Designing a minibinder for a NOL1/NOP2/sun family protein

The target is a NOL1/NOP2/sun family protein from Eubacteriales, possibly a single domain of it.

Target sequence: MALKKEEYPAVIDFQPEDERAVRYLKGETIAVSSEEEASLDSRFSWILVCTGGFPLGWAKRLKGSLKNKYYPGWRWQ

The site spans strands, loops and a little helix, mixing aromatic, aliphatic and charged side chains. The minibinder faces it with two helices and their connecting loop.

Starting design: SKKLMRRIRRLAKQFRKMEKRDANDIERELKAGGFSKKSTRRIKRLFRRLMRRDFRRMVRQMKIDAANQ

This is the structural model for those sequences.
């Protein structure tokens, strides 16, 4: 089920050790560096969040951060 | 239980509304970005598939939590 980069250009792929992957899954809004934000295609506000090439889910791009709009634990209570 | 199923049905209505809106939003961005109709449909399908997966996971977790109470 991996989405390849040539299929969608606005992907951020966290290293396995990056704690932001776990924080994203917990529904936290994730900070991104200036370099990371610049590497994401500016035409798109929807970012596919991955770890080790494995898709975790979608995030809405904000200024300097990625929002997990579909976190089930808090949004749907 | 009846309370749980009513809650799940209400959440399903909310999810479908939000999913439709957001899928239309990414579709607009893809078209504006010059993606073909074929590519747009494929990406939109993957977009919705992941969101539906997350919704199903939430429903499963709600049932587990209810069983543990």
């Amino acid at each position: 089920m991996a989405l390849k980069k040539e299929e969608y250009p606005a992907v951020i792929d966290f290293q396995p050790e990056d704690e932001r992957a776990v924080r994203y899954l917990k529904g936290e809004t994730i900070a991104v560096s200036s370099e990371e934000e610049a590497s994401l295609d500016s035409r798109f506000s929807w970012i596919l969040v991955c770890t080790g090439g494995f898709p975790l889910g979608w995030a809405k791009r904000l200024k300097g951060s990625l929002k997990n709009k579909y976190y089930p634990g808090w949004r749907w209570q | 239980s009846k309370k749980l199923m009513r809650r799940i049905r209400r959440l399903a209505k909310q999810f479908r509304k939000m999913e439709k809106r957001d899928a239309n939003d990414i579709e607009r961005e893809l078209k504006a970005g010059g993606f073909s109709k074929k590519s747009t449909r494929r990406i939109k399908r993957l977009f919705r598939r992941l969101m539906r997966r997350d919704f199903r996971r939430m429903v499963r977790q709600m049932k587990i939590d209810a069983a543990n109470q």

Every structure and outcome here is computed, not measured. Each trial mutates the binder and compares it with the reference, the best design so far.

1. What comes of leucine in place of Phe35, in the loop, and phenylalanine in place of Met51, in the second helix? Computed binding holds level, and the start remains the reference. The smaller Leu35 still touches target Phe44 but no longer reaches Pro9, while position 51 trades target Tyr70 for Trp58. Both positions stay hydrophobic, which may explain the tolerance.

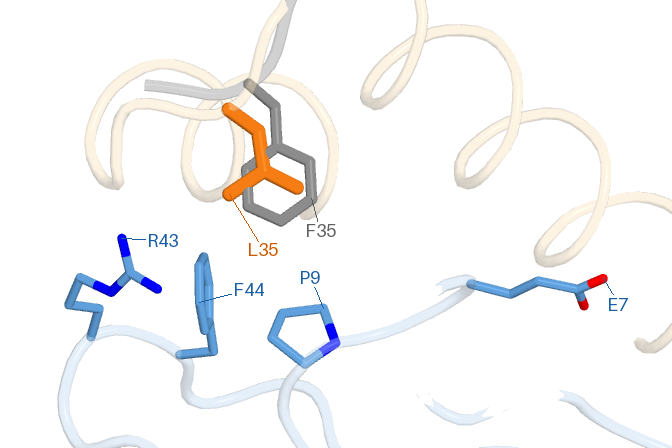
Leucine in place of Phe35 near target Pro9 and Phe44, with the old side chain gray, the new one orange and target residues blue. These views use one predicted model apiece and draw its polar contacts as dashes; only those that persist from model to model count as bonds in the text.

2. How does the design fare with aspartate in place of Glu29, in the first helix, and glutamate in place of Arg53, in the second? Predicted affinity decreases, so both are dropped. The shorter Asp29 keeps one hydrogen bond to target Ser45 but loses the backbone bond and the packing against Phe44 and Ser45. Glu53 cannot replace arginine's hydrogen bond to the backbone of target Leu56. Either loss could be responsible.

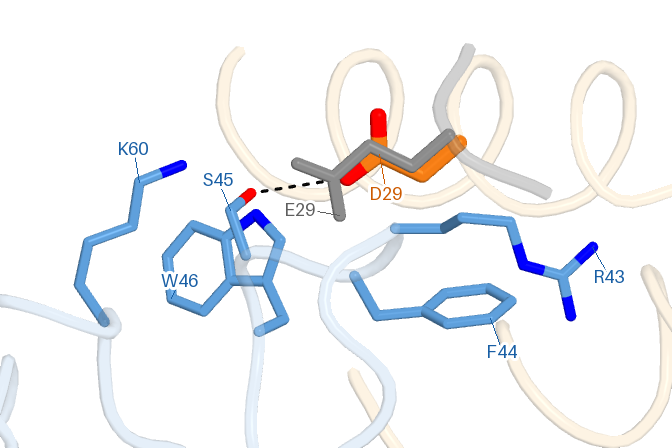
Aspartate in place of Glu29, with target Phe44, Ser45 and Trp46.

3. Does leucine in place of Ile43, in the second helix, matter? Predicted affinity is about the same, and the reference stands. Leucine preserves the contact with target Tyr8 and adds one with Leu3, so either branched hydrophobe seems to fit.

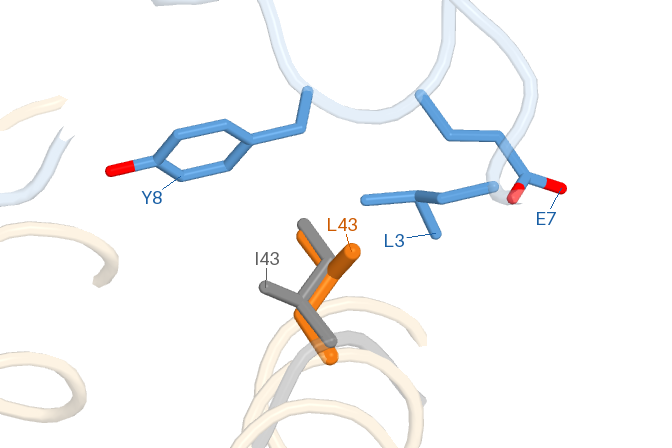
Leucine in place of Ile43, with target Leu3 and Tyr8.

4. What about alanine in place of Arg42, in the same helix? Computed binding hardly moves, and arginine stays. Alanine gives up a salt bridge to target Glu7 and makes no lasting contact, suggesting that this charge pair contributes little.

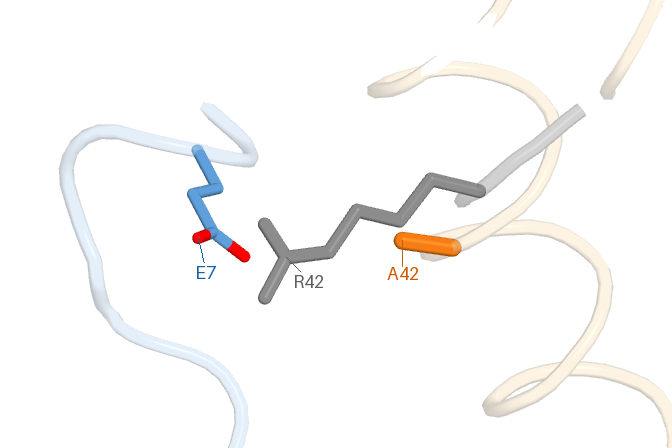
Alanine in place of Arg42, with target Glu7.

5. What follows from tryptophan in place of Asp22, in the first helix? It is predicted to impair binding greatly and is discarded. Aspartate packs against target Trp46 and Tyr70, forms a salt bridge with Lys69 and hydrogen-bonds to Tyr70. Tryptophan touches all three but makes neither polar interaction, and binder Phe15 and Met18 lose hold of Tyr70. Bulk apparently cannot substitute for the carboxylate.

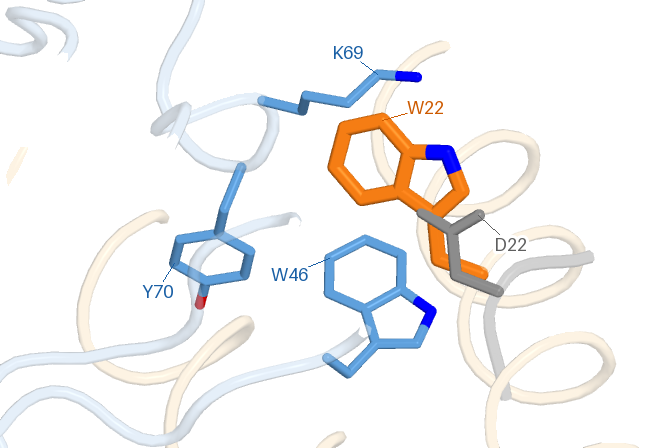
Tryptophan in place of Asp22, with target Trp46, Lys69 and Tyr70.

6. And aspartate in place of Ile26, one turn along? Computed binding goes down sharply, so isoleucine stays. It nestles among target Tyr8, Trp46 and Trp58, whereas the variant cannot be placed reliably on the target. Its contacts are therefore unknown, but burying a charge among aromatic rings is probably costly.

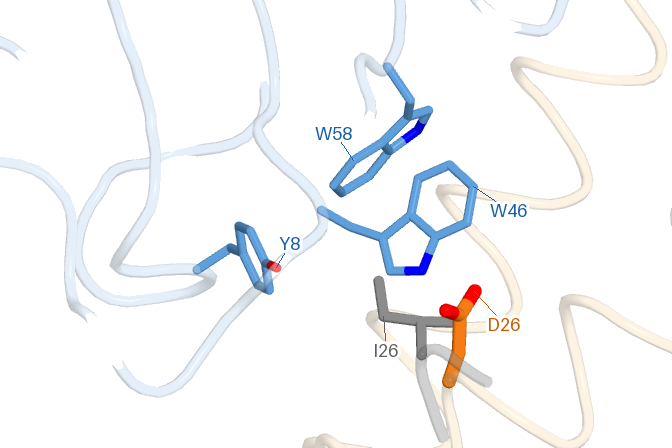
Aspartate in place of Ile26, laid onto the earlier design's pose, with target Tyr8, Trp46 and Trp58.

7. What happens with isoleucine in place of Glu19 and serine in place of Asp25, both in the first helix? Predicted affinity is essentially unchanged, and neither is kept. Position 19 only grazes target Tyr70, before and after. Ser25 retains the hydrogen bond to target Trp46 without the salt bridge to Lys60, which appears dispensable in this pairing.

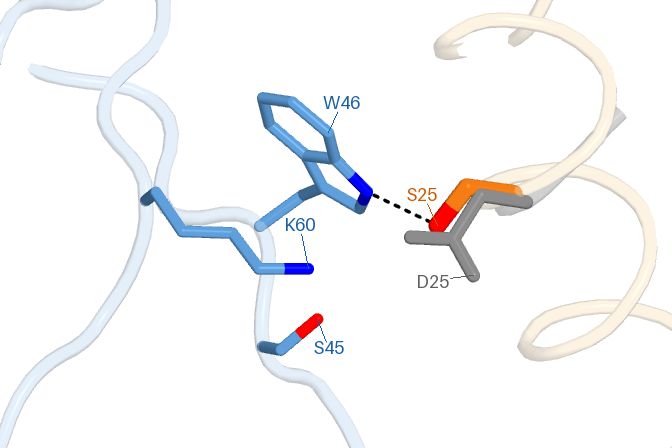
Serine in place of Asp25, with target Trp46 and Lys60.

8. How about valine in place of Glu19 with alanine in place of Gly33, at the end of that helix? Computed binding goes up, and this design becomes the reference. Val19 packs against target Tyr70 and hydrogen-bonds to it through its own backbone. Ala33 keeps glycine's backbone bond to target Arg43 and adds packing against Arg43 and Phe44, while binder Met51 gains contact with target Trp58. Added nonpolar contact may explain the gain, though neither mutation is tested alone.

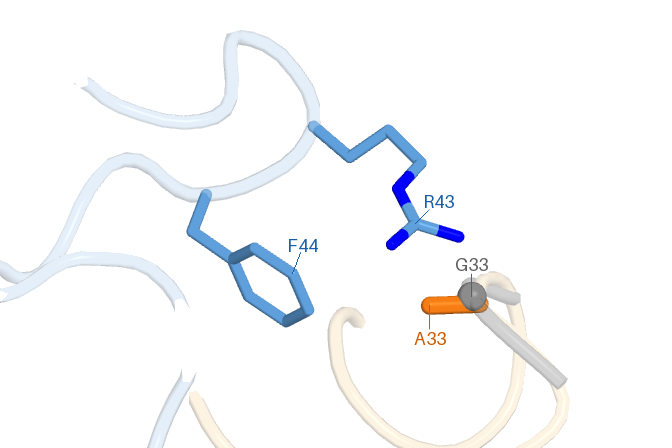
Alanine in place of Gly33, with target Arg43 and Phe44.

9. Does glutamine in place of Arg49, in the second helix, make a difference? Computed binding stays much as it is, and so does the reference. Both side chains merely brush target Met1, so the charge probably matters little.

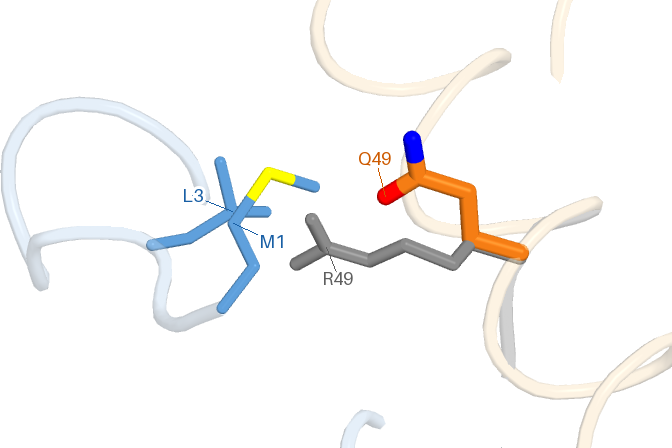
Glutamine in place of Arg49, with target Met1 and Leu3.

10. What does leucine in place of Asp22 do? Predicted affinity decreases steeply, and aspartate is retained. Leucine touches only target Trp46, losing the salt bridge to Lys69 and the contacts with Tyr70. Binder Phe15, Met18 and Val19 also lose contacts with that tyrosine. Two quite different hydrophobes now give the same result, pointing to aspartate's polar interactions.

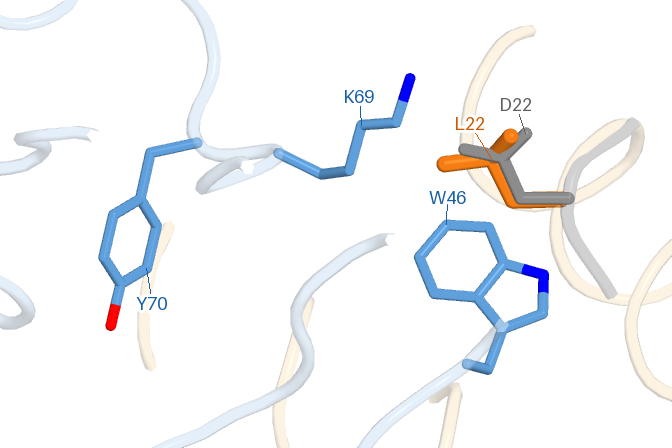
Leucine in place of Asp22, with target Trp46, Lys69 and Tyr70.

11. What results from tyrosine in place of Asp25 and phenylalanine in place of Leu46, one in each helix? The pair is predicted to impair binding severely and is set aside. Tyr25 exchanges aspartate's links to target Trp46 and Lys60 for a hydrogen bond to Ser45. Phe46 keeps leucine's contacts with target Leu3 and Trp58 and adds Leu48 and Pro55. The rings may crowd the interface, but their effects cannot be separated.

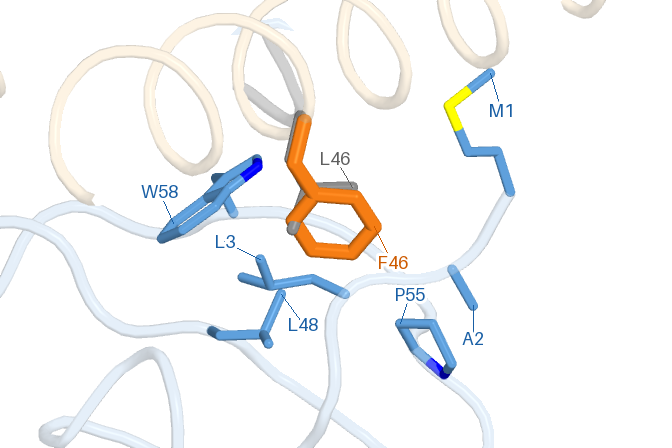
Phenylalanine in place of Leu46, with target Leu3, Leu48, Pro55 and Trp58.

12. What is the effect of asparagine in place of Asp54, in the second helix? It is predicted to improve binding and joins the reference. Aspartate scarcely reaches target Pro72, whereas asparagine hydrogen-bonds to the backbone of Leu56 and packs against Tyr70. Its amide can donate a hydrogen bond, unlike a carboxylate, which plausibly explains the gain. Binder Leu50, Arg53 and Met58 pick up contacts with target Gly57, Pro55 and Tyr71 respectively, while the first helix sheds some with Tyr70 and Trp76.

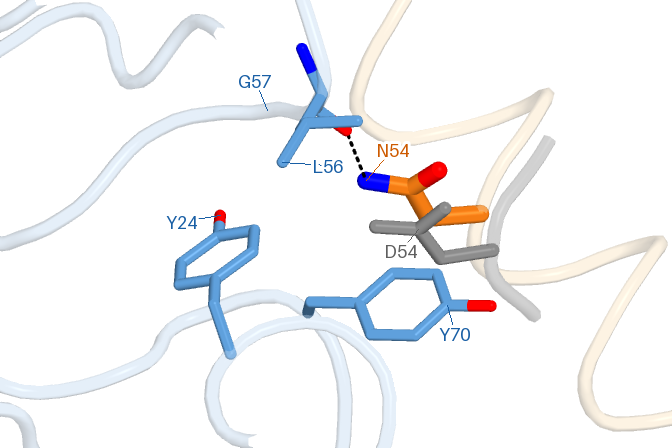
Asparagine in place of Asp54, with target Leu56, Gly57 and Tyr70.

13. Where do lysine in place of Glu29 and histidine in place of Arg53 lead? Computed binding goes down a long way, and neither is carried forward. Lys29 still touches target Phe44 but loses the hydrogen bonds to Ser45, and His53 lacks arginine's bond to the backbone of target Pro55. The salt bridge from binder Asp25 to target Lys60 also disappears. Charge reversal at 29, shorter reach at 53, or both could be the cause.

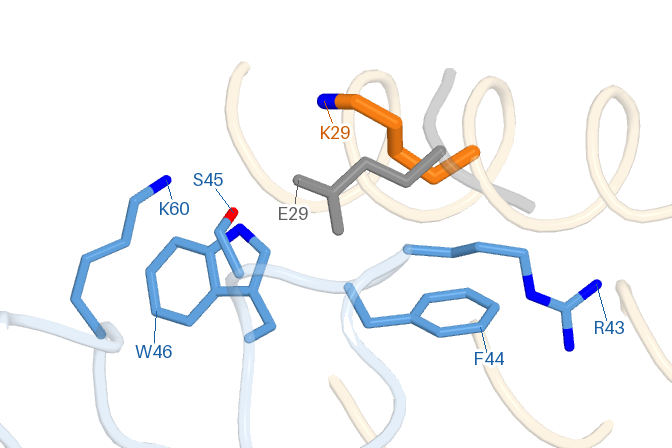
Lysine in place of Glu29, with target Phe44, Ser45 and Lys60.

14. What about glutamine in place of both Glu29 and Phe35? Predicted affinity shows no real change, leaving the reference as it is. Gln29 preserves the hydrogen bonds to target Ser45 and the packing against Phe44, so a negative charge seems unnecessary here. Gln35 swaps packing against target Pro9 and Phe44 for a hydrogen bond to the backbone of Glu7.

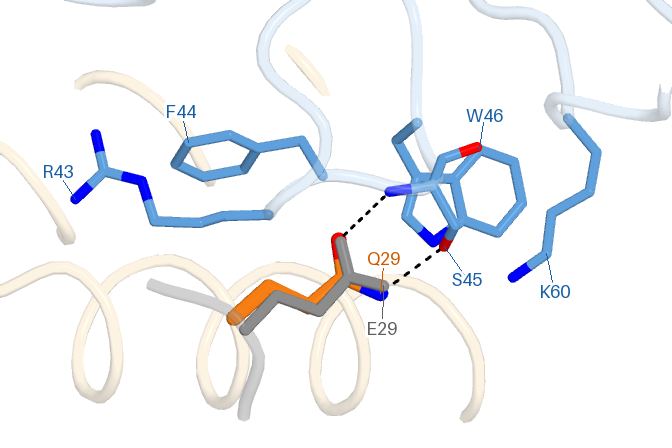
Glutamine in place of Glu29, with target Phe44 and Ser45.

15. How do methionine in place of Leu50 and alanine in place of Arg57, both in the second helix, perform? Computed binding is about even, and neither is adopted. Flexible Met50 keeps the contacts with target Gly57 and Trp58 and extends to Leu48 and Pro55, while Ala57 loses only a glancing contact with Tyr70. The wider packing brings no evident benefit.

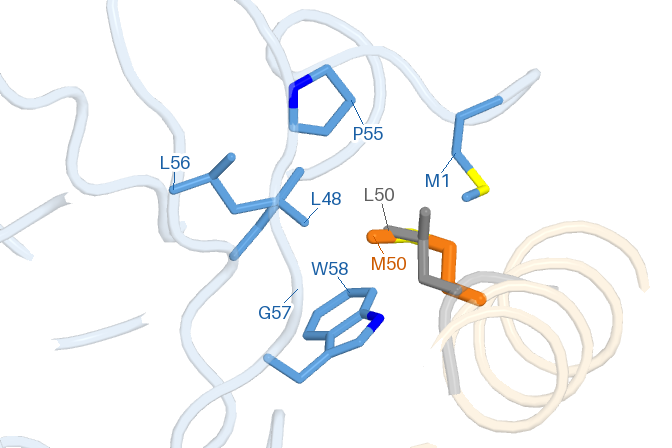
Methionine in place of Leu50, with target Leu48, Pro55, Gly57 and Trp58.

16. What happens with threonine in place of Glu29? Predicted affinity stays roughly level, and the reference is unchanged. Threonine touches target Phe44 but loses the hydrogen bonds to Ser45. The binder shifts, with Met18 and Val19 regaining target Tyr70 as Ala33 leaves target Arg43, which may compensate. The Ser45 bonds thus look dispensable, hinting that losing Arg53 contributes in trials 2 and 13, though that is never tested alone.

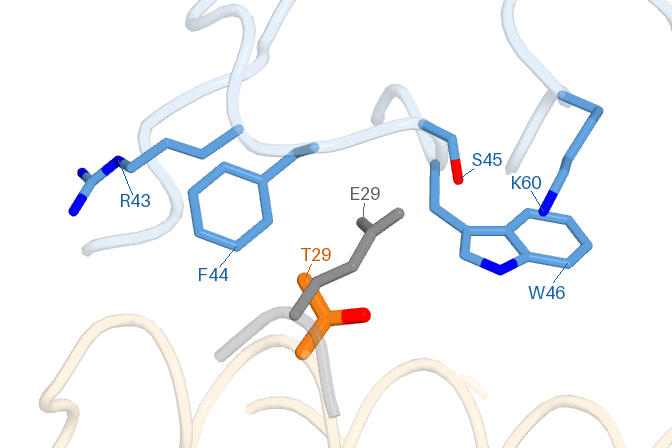
Threonine in place of Glu29, with target Phe44 and Ser45.

The best design comes from trial 12, with valine in place of Glu19, alanine in place of Gly33 and asparagine in place of Asp54. Its interface is modelled with confidence, and its computed binding is far above that of the start.

Final design: SKKLMRRIRRLAKQFRKMVKRDANDIERELKAAGFSKKSTRRIKRLFRRLMRRNFRRMVRQMKIDAANQ

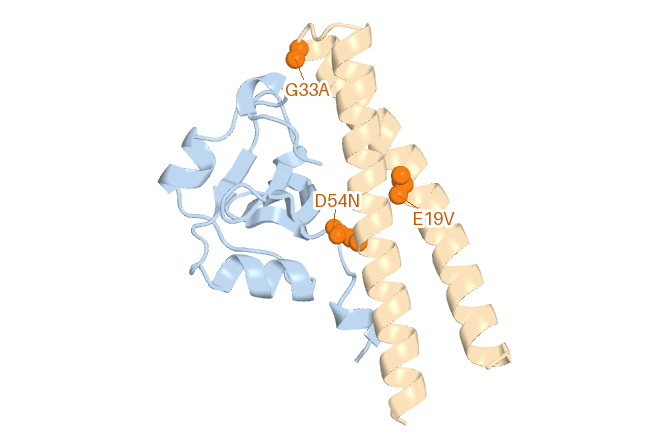
The whole final complex, with the target pale blue, the binder pale orange and side chains that differ from the start as orange spheres.

What does this target want from a binder? The predictions favor a hydrophobic core against target Tyr8, Trp46 and Trp58, built from binder Ile26 together with Leu30, Phe47 and Leu50. Beside it, they favor aspartate at binder position 22, paired with target Lys69, and a neutral hydrogen-bond donor at 54, facing the backbone of target Leu56. Small hydrophobes at 19 and 33 are favored as a pair, and arginine is the cautious choice at 53. Binder positions 35, 42, 43 and 49 allow some latitude, and 29 accepts glutamine or threonine.

The predictions argue against a charge at 26, hydrophobes at 22, aromatic rings at 25 and 46 together, and the tested combinations that replace both Glu29 and Arg53.